Student: The target is an ArnR1-like winged helix-turn-helix domain-containing protein, and the site spans helices and adjoining loops.

Target sequence: MKELDDLIEAEEIVLFMACQVLNYSLTARVPKKRITNKIRDMRPKYLRNAFKSLVSNGFLILHPSGRNPTYQLTRKGMKAGTILYNRKFGL

Starting minibinder, 91 residues: SDEAELAEAKAMLERILRRATRRIRNNPGAPPEAREHYEQQLAAIQRAAEATEIDDKWAATYQALQHGQKVLVIIKEYNRANGLPDPKDAD

Folding the sequences together gives this model.
Amino acid sequence: MKELDDLIEAEEIVLFMACQVLNYSLTARVPKKRITNKIRDMRPKYLRNAFKSLVSNGFLILHPSGRNPTYQLTRKGMKAGTILYNRKFGL
Amino acid sequence: SDEAELAEAKAMLERILRRATRRIRNNPGAPPEAREHYEQQLAAIQRAAEATEIDDKWAATYQALQHGQKVLVIIKEYNRANGLPDPKDAD
């Protein structure tokens, strides 16, 4: 199972943005598009693979719902996203 | 354990809070958004202290961290835009 330092750039970008959109809530759920709308210049295959990886490695929870699946943060995802924020801004 | 992970998050929060408090105090001309986030950081710290469930303490602690991170970024960017020295990363 991957840890934060095993993530590739596409996975880090998706996780960072998921934290921002979900406002670090453990109960909020949003459709994938709420997150991907904030990500520019990433090919759809990389986005799909990043979401699958983040779910399978326990950073996100997928809630399947027919045509509108939603995503939720885990504790692992919240902690990792906080560290990514520090790194992004030199904090 | 859950308690050990919460303690680690609280240690990170203490460092970020100290830095945010110093930056708010020392940069009264900074955009009001910085003070707004600082106030939300303090409110989240209070929610964490009042929460009875470990998940609620976790969520509030990380929300406090996020608000503190935004204080630091807003003031860093304000100082850079105004030709002031960048804040140092002090513990």

How do they meet?

Tutor: Mostly through the binder's third helix, which lies along the target's Arg75 to Leu91 and reaches its Tyr24. All structures and binding effects here are computed, not measured.

Student: What does Q63R do? The binder's Gln63, on that helix, only grazes target Asn23 and Tyr24.

Tutor: It is predicted to be strongly beneficial and becomes the baseline. The arginine hydrogen-bonds to the backbone of target Asn23, probably helped by its longer reach. Elsewhere, binder Trp58 gains contact with target Met78.

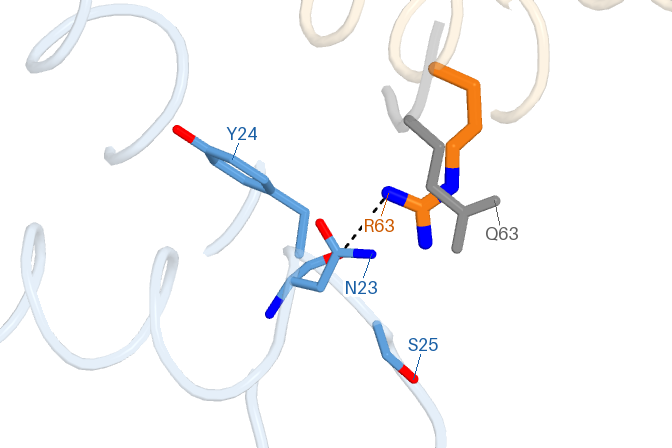
Q63R near target Asn23, Tyr24 and Ser25, with the old side chain gray, the new orange and target residues blue. Here and below, any dashes link polar atoms that lie close in one sampled model; the text goes by what most predictions agree on, which may be fewer bonds.

Student: And A59T in the third helix with K88D in a loop? Neither original residue has a steady target contact.

Tutor: The calculation favors the pair, and both carry forward. The threonine brushes target Leu26, while the aspartate makes no lasting contact. Neither can be credited separately.

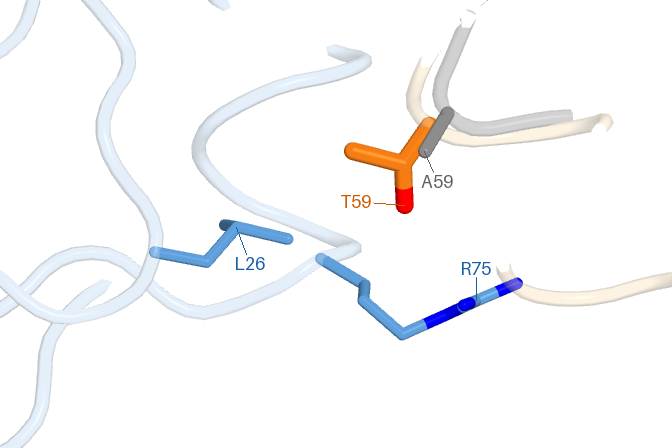
A59T beside target Leu26 and Arg75.

Student: What about K76V, where the lysine lightly touches target Phe89?

Tutor: It is predicted to be neutral, so the baseline stands. The valine has no steady contact, suggesting that the lysine's touch contributes little.

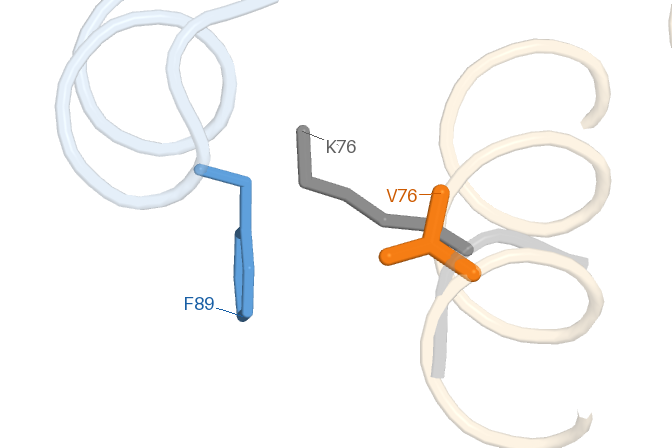
K76V beside target Phe89.

Student: Q66N shortens a glutamine that rests against target Tyr24 and hydrogen-bonds to target Thr82. What happens?

Tutor: This variant is a better predicted binder and becomes the baseline. The asparagine keeps the tyrosine contact without the hydrogen bond. Binder Asp2, Asp55 and Tyr62 gain contacts with target Arg75, Leu26 and Tyr24 respectively, though some packing against target Leu91 goes. The shorter side chain may let its neighbors settle closer.

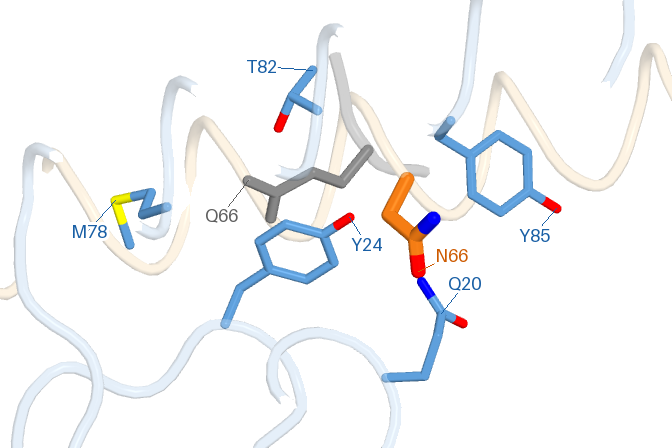
Q66N among target Gln20, Tyr24, Met78, Thr82 and Tyr85.

Student: E77K reverses the charge of a residue skimming target Phe89. Does that matter?

Tutor: It is predicted to be harmless, but is not kept. The lysine skims the same ring, so charge seems unimportant at this edge.

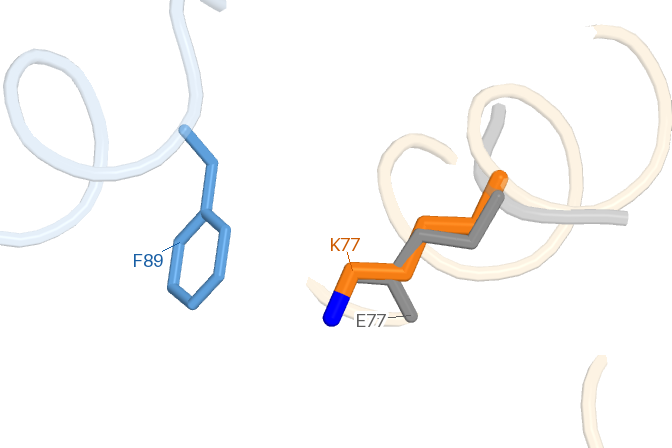
E77K next to target Phe89.

Student: How about D55V with L65W? In the third helix, the aspartate touches target Leu26 and forms a salt bridge with target Arg75, while the leucine lies against target Thr82.

Tutor: The pair is predicted to be highly deleterious and is dropped. No reliable binding arrangement emerges. Lost charge pairing, crowding by tryptophan, or both could be responsible.

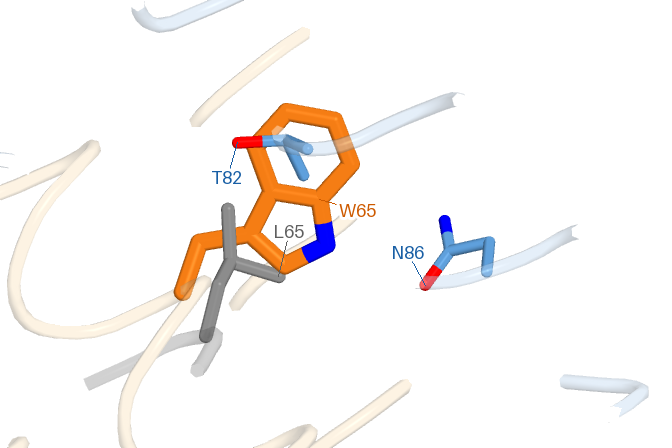
L65W near target Thr82 and Asn86.

Student: And N66Y with V73A? The asparagine contacts target Tyr24, and the valine nestles among target Tyr85, Phe89 and Leu91.

Tutor: This is a poorer predicted binder, so the baseline stays. The new tyrosine reaches target Gln20, Tyr24 and Tyr85, but the alanine keeps only Phe89, and binder Lys70 loses its hydrogen bond to target Gln20. Those losses may outweigh the added aromatic packing.

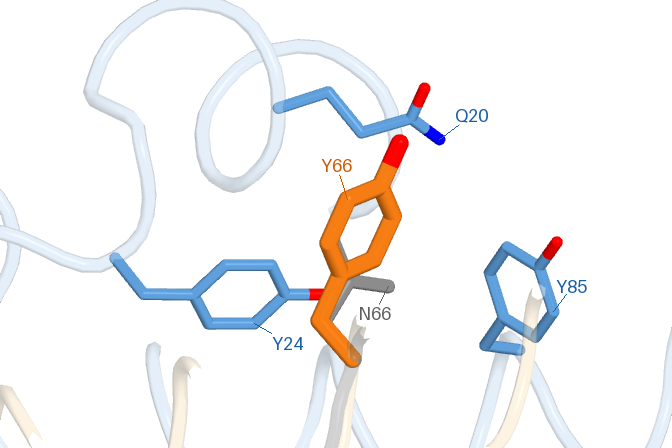
N66Y with target Gln20, Tyr24 and Tyr85.

Student: What does D55F do alone, replacing the aspartate at target Leu26 and Arg75?

Tutor: The calculation strongly disfavors it, and it is discarded. The phenylalanine finds no steady partner, and the binder shifts, losing contacts with target Gln20, Met78 and Tyr85. The aspartate's salt bridge probably helps position the helix.

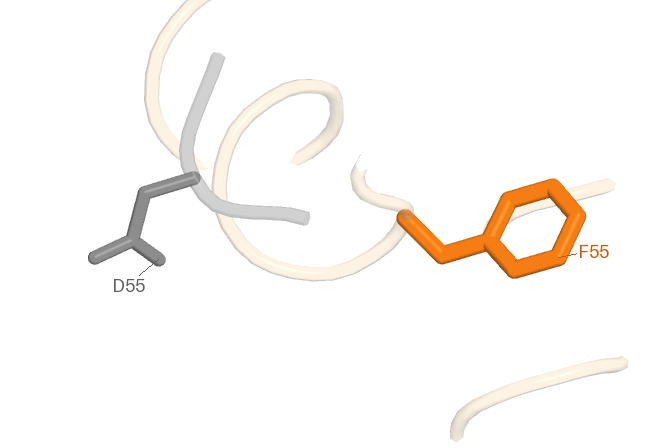
D55F, with the old binder superimposed on the new pose.

Student: L65D puts a charge where leucine meets target Thr82. How does it fare?

Tutor: It is predicted to be very harmful and is not adopted. There is no dependable pose to inspect, but burying a carboxylate in place of a hydrophobic side chain is likely costly.

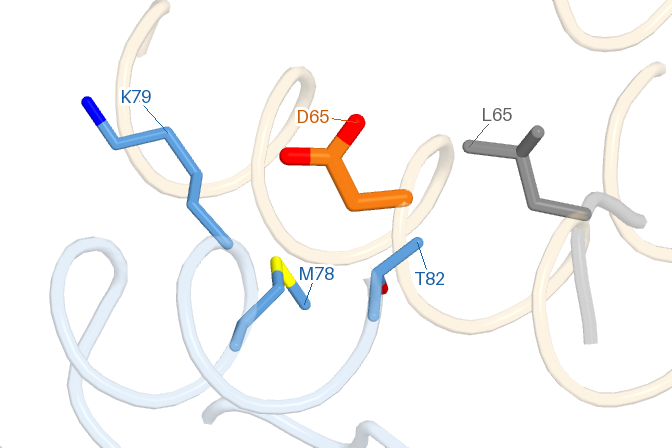
L65D overlaid on the earlier pose, near target Met78, Lys79 and Thr82.

Student: And T59M? The threonine only brushes target Tyr24, Ser25, Leu26 and Met78.

Tutor: The variant is a much poorer predicted binder, with no trustworthy placement, so threonine stays. Those light contacts may outline a space too tight for methionine.

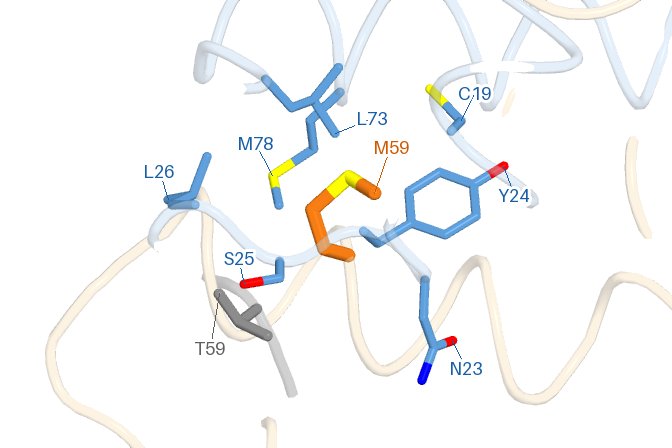
T59M overlaid on the earlier pose, with target residues including Tyr24, Ser25, Leu26 and Met78.

Student: D2V removes the first helix's salt bridge to target Arg75. What follows?

Tutor: The mutation is predicted to be neutral and is left out. The valine rests against that arginine instead. Perhaps binder Asp55 supplies the charge pairing that matters more.

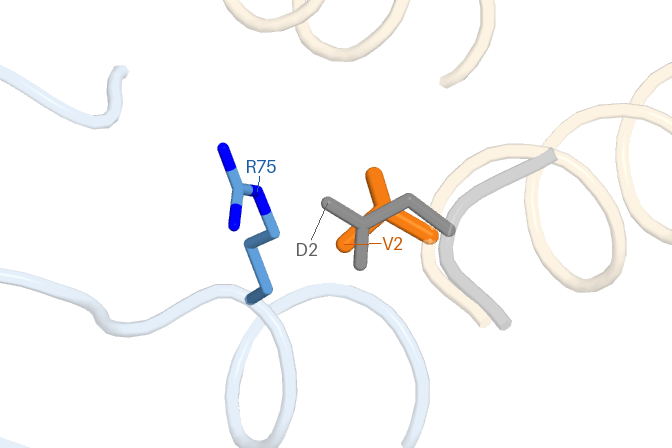
D2V beside target Arg75.

Student: What about N66R with V73M, changing the residues against target Tyr24 and the target's Tyr85, Phe89 and Leu91 cluster?

Tutor: The pair is heavily disfavored by the calculation and set aside. Both new residues keep those partners, and the first helix gains contacts, but those that came with Q66N disappear. The longer side chains may alter how the binder sits, though their effects cannot be separated.

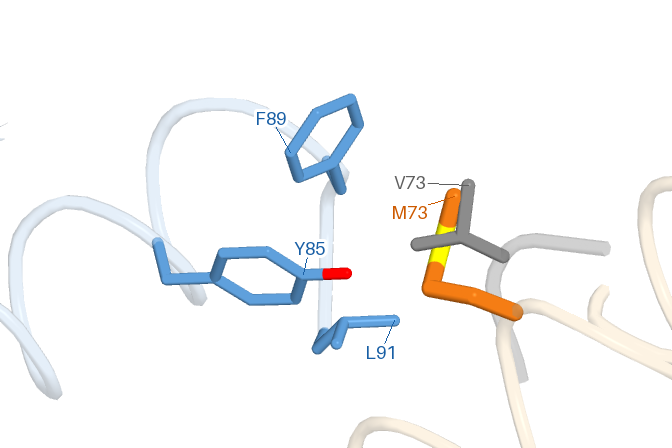
V73M among target Tyr85, Phe89 and Leu91.

Student: And M12Q with I54V? The methionine, in the first helix, grazes target Thr82 and Asn86, and the isoleucine, in the third, grazes target Arg75.

Tutor: Together they are predicted to be harmless, with no change of baseline. Both replacements make the same faint contacts, which suggests peripheral roles.

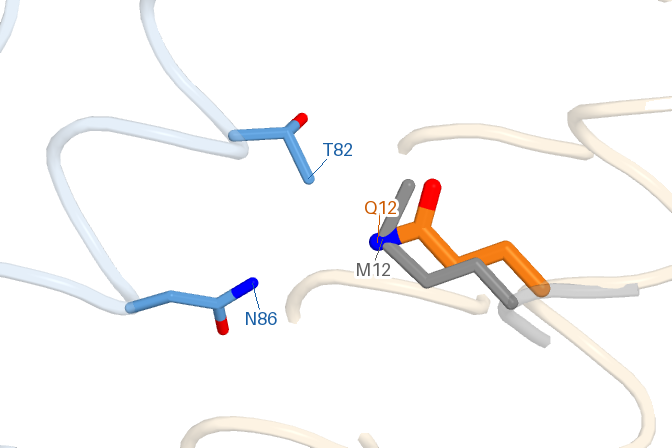
M12Q near target Thr82 and Asn86.

Student: L72A trims a third-helix leucine that hardly reaches target Leu91. What is the effect?

Tutor: It is predicted to be severely deleterious and is rejected. No convincing complex forms in the model. That faint contact doesn't explain this, though the leucine might support the binder's own fold.

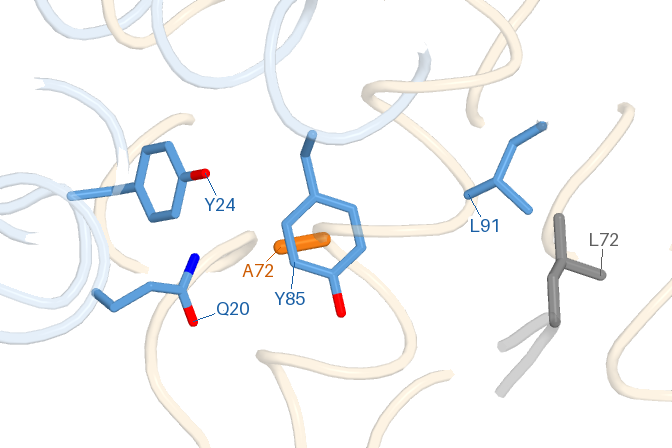
L72A overlaid on the earlier pose, with target Gln20, Tyr24, Tyr85 and Leu91.

Student: How does L65N fare, swapping the leucine against target Thr82 for an uncharged polar residue?

Tutor: The calculation strongly disfavors it, again without a reliable pose, and leucine stays. Charge alone therefore can't explain this position. Taken with aspartate and, less cleanly, tryptophan, it suggests a need for a moderately sized hydrophobic residue.

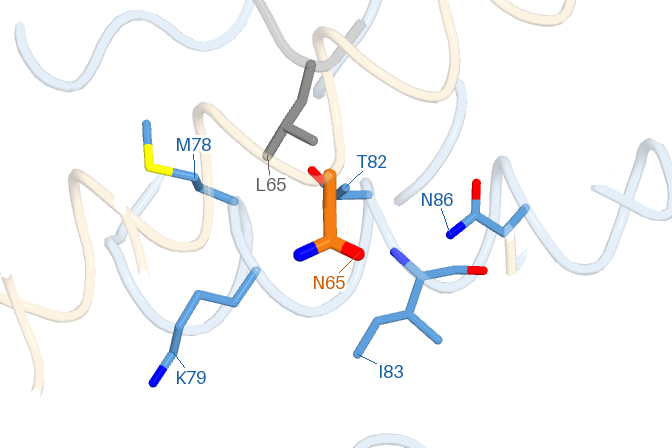
L65N overlaid on the earlier pose, near target Met78, Lys79, Thr82, Ile83 and Asn86.

Student: And W58L? That tryptophan lies across target Arg75, Met78 and Lys79.

Tutor: It is predicted to be neutral and isn't carried forward. The leucine retains only the arginine contact, but gains elsewhere may compensate, including a hydrogen bond from binder Thr59 to the backbone of target Tyr24.

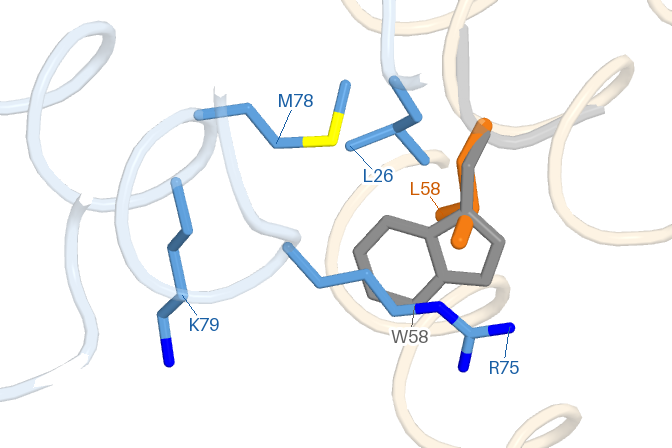
W58L with target Leu26, Arg75, Met78 and Lys79.

Student: What of R63L with Q69M? The arginine bonds to target Asn23's backbone. The glutamine hydrogen-bonds to the target's Thr82 backbone and Asn86, and touches its Tyr85 and Leu91.

Tutor: The pair is predicted to be very harmful and is dropped. The leucine meets target Tyr24 and Met78, and the methionine keeps the glutamine's neighbors, but the hydrogen bonds vanish, as do the contacts gained with Q66N. Nonpolar packing apparently cannot replace them, though neither mutation is tested alone.

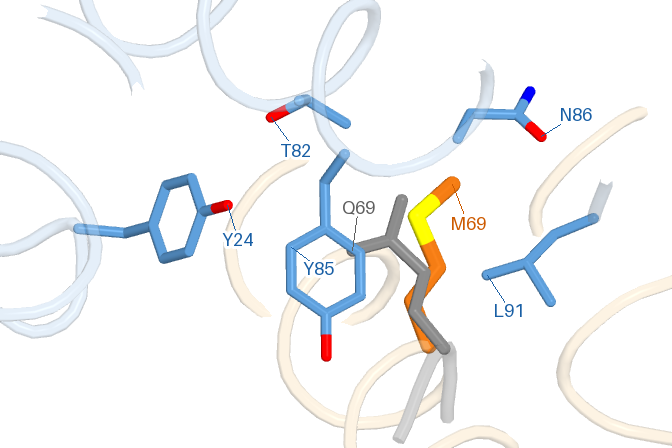
Q69M among target Tyr24, Thr82, Tyr85, Asn86 and Leu91.

Student: Which design comes out best overall?

Tutor: The one carrying A59T, Q63R, Q66N and K88D, a far better predicted binder than the start, with a confidently modelled interface.

Final sequence: SDEAELAEAKAMLERILRRATRRIRNNPGAPPEAREHYEQQLAAIQRAAEATEIDDKWTATYRALNHGQKVLVIIKEYNRANGLPDPDDAD

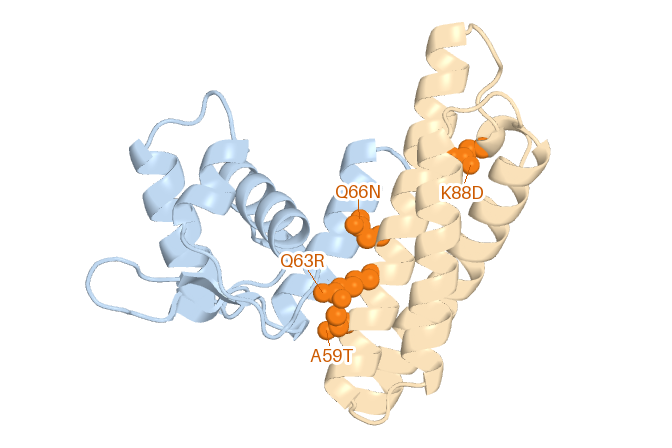
The final complex, with the target pale blue, the binder pale orange and side chains that differ from the start as orange spheres.

Student: So what does this target want from a binder?

Tutor: The predictions favor a helix combining polar anchors with closely fitted hydrophobic residues. On the polar side, binder Arg63 reaches the backbone of target Asn23, binder Asp55 pairs with target Arg75, and a compact binder Asn66 sits against target Tyr24. Paired mutations also suggest keeping binder Gln69 for its hydrogen bonds and binder Val73 against target Tyr85, Phe89 and Leu91. The binder's Tyr62 packs centrally but is untested.

The calculation also prefers leucine at binder positions 65 and 72 and a small residue at 59, while tolerating the substitutions tried at 2, 12, 54, 58, 76 and 77. It argues against polar residues at 65, bulk at 59, an aromatic at 55 and trimming 72, even where the existing contact looks slight.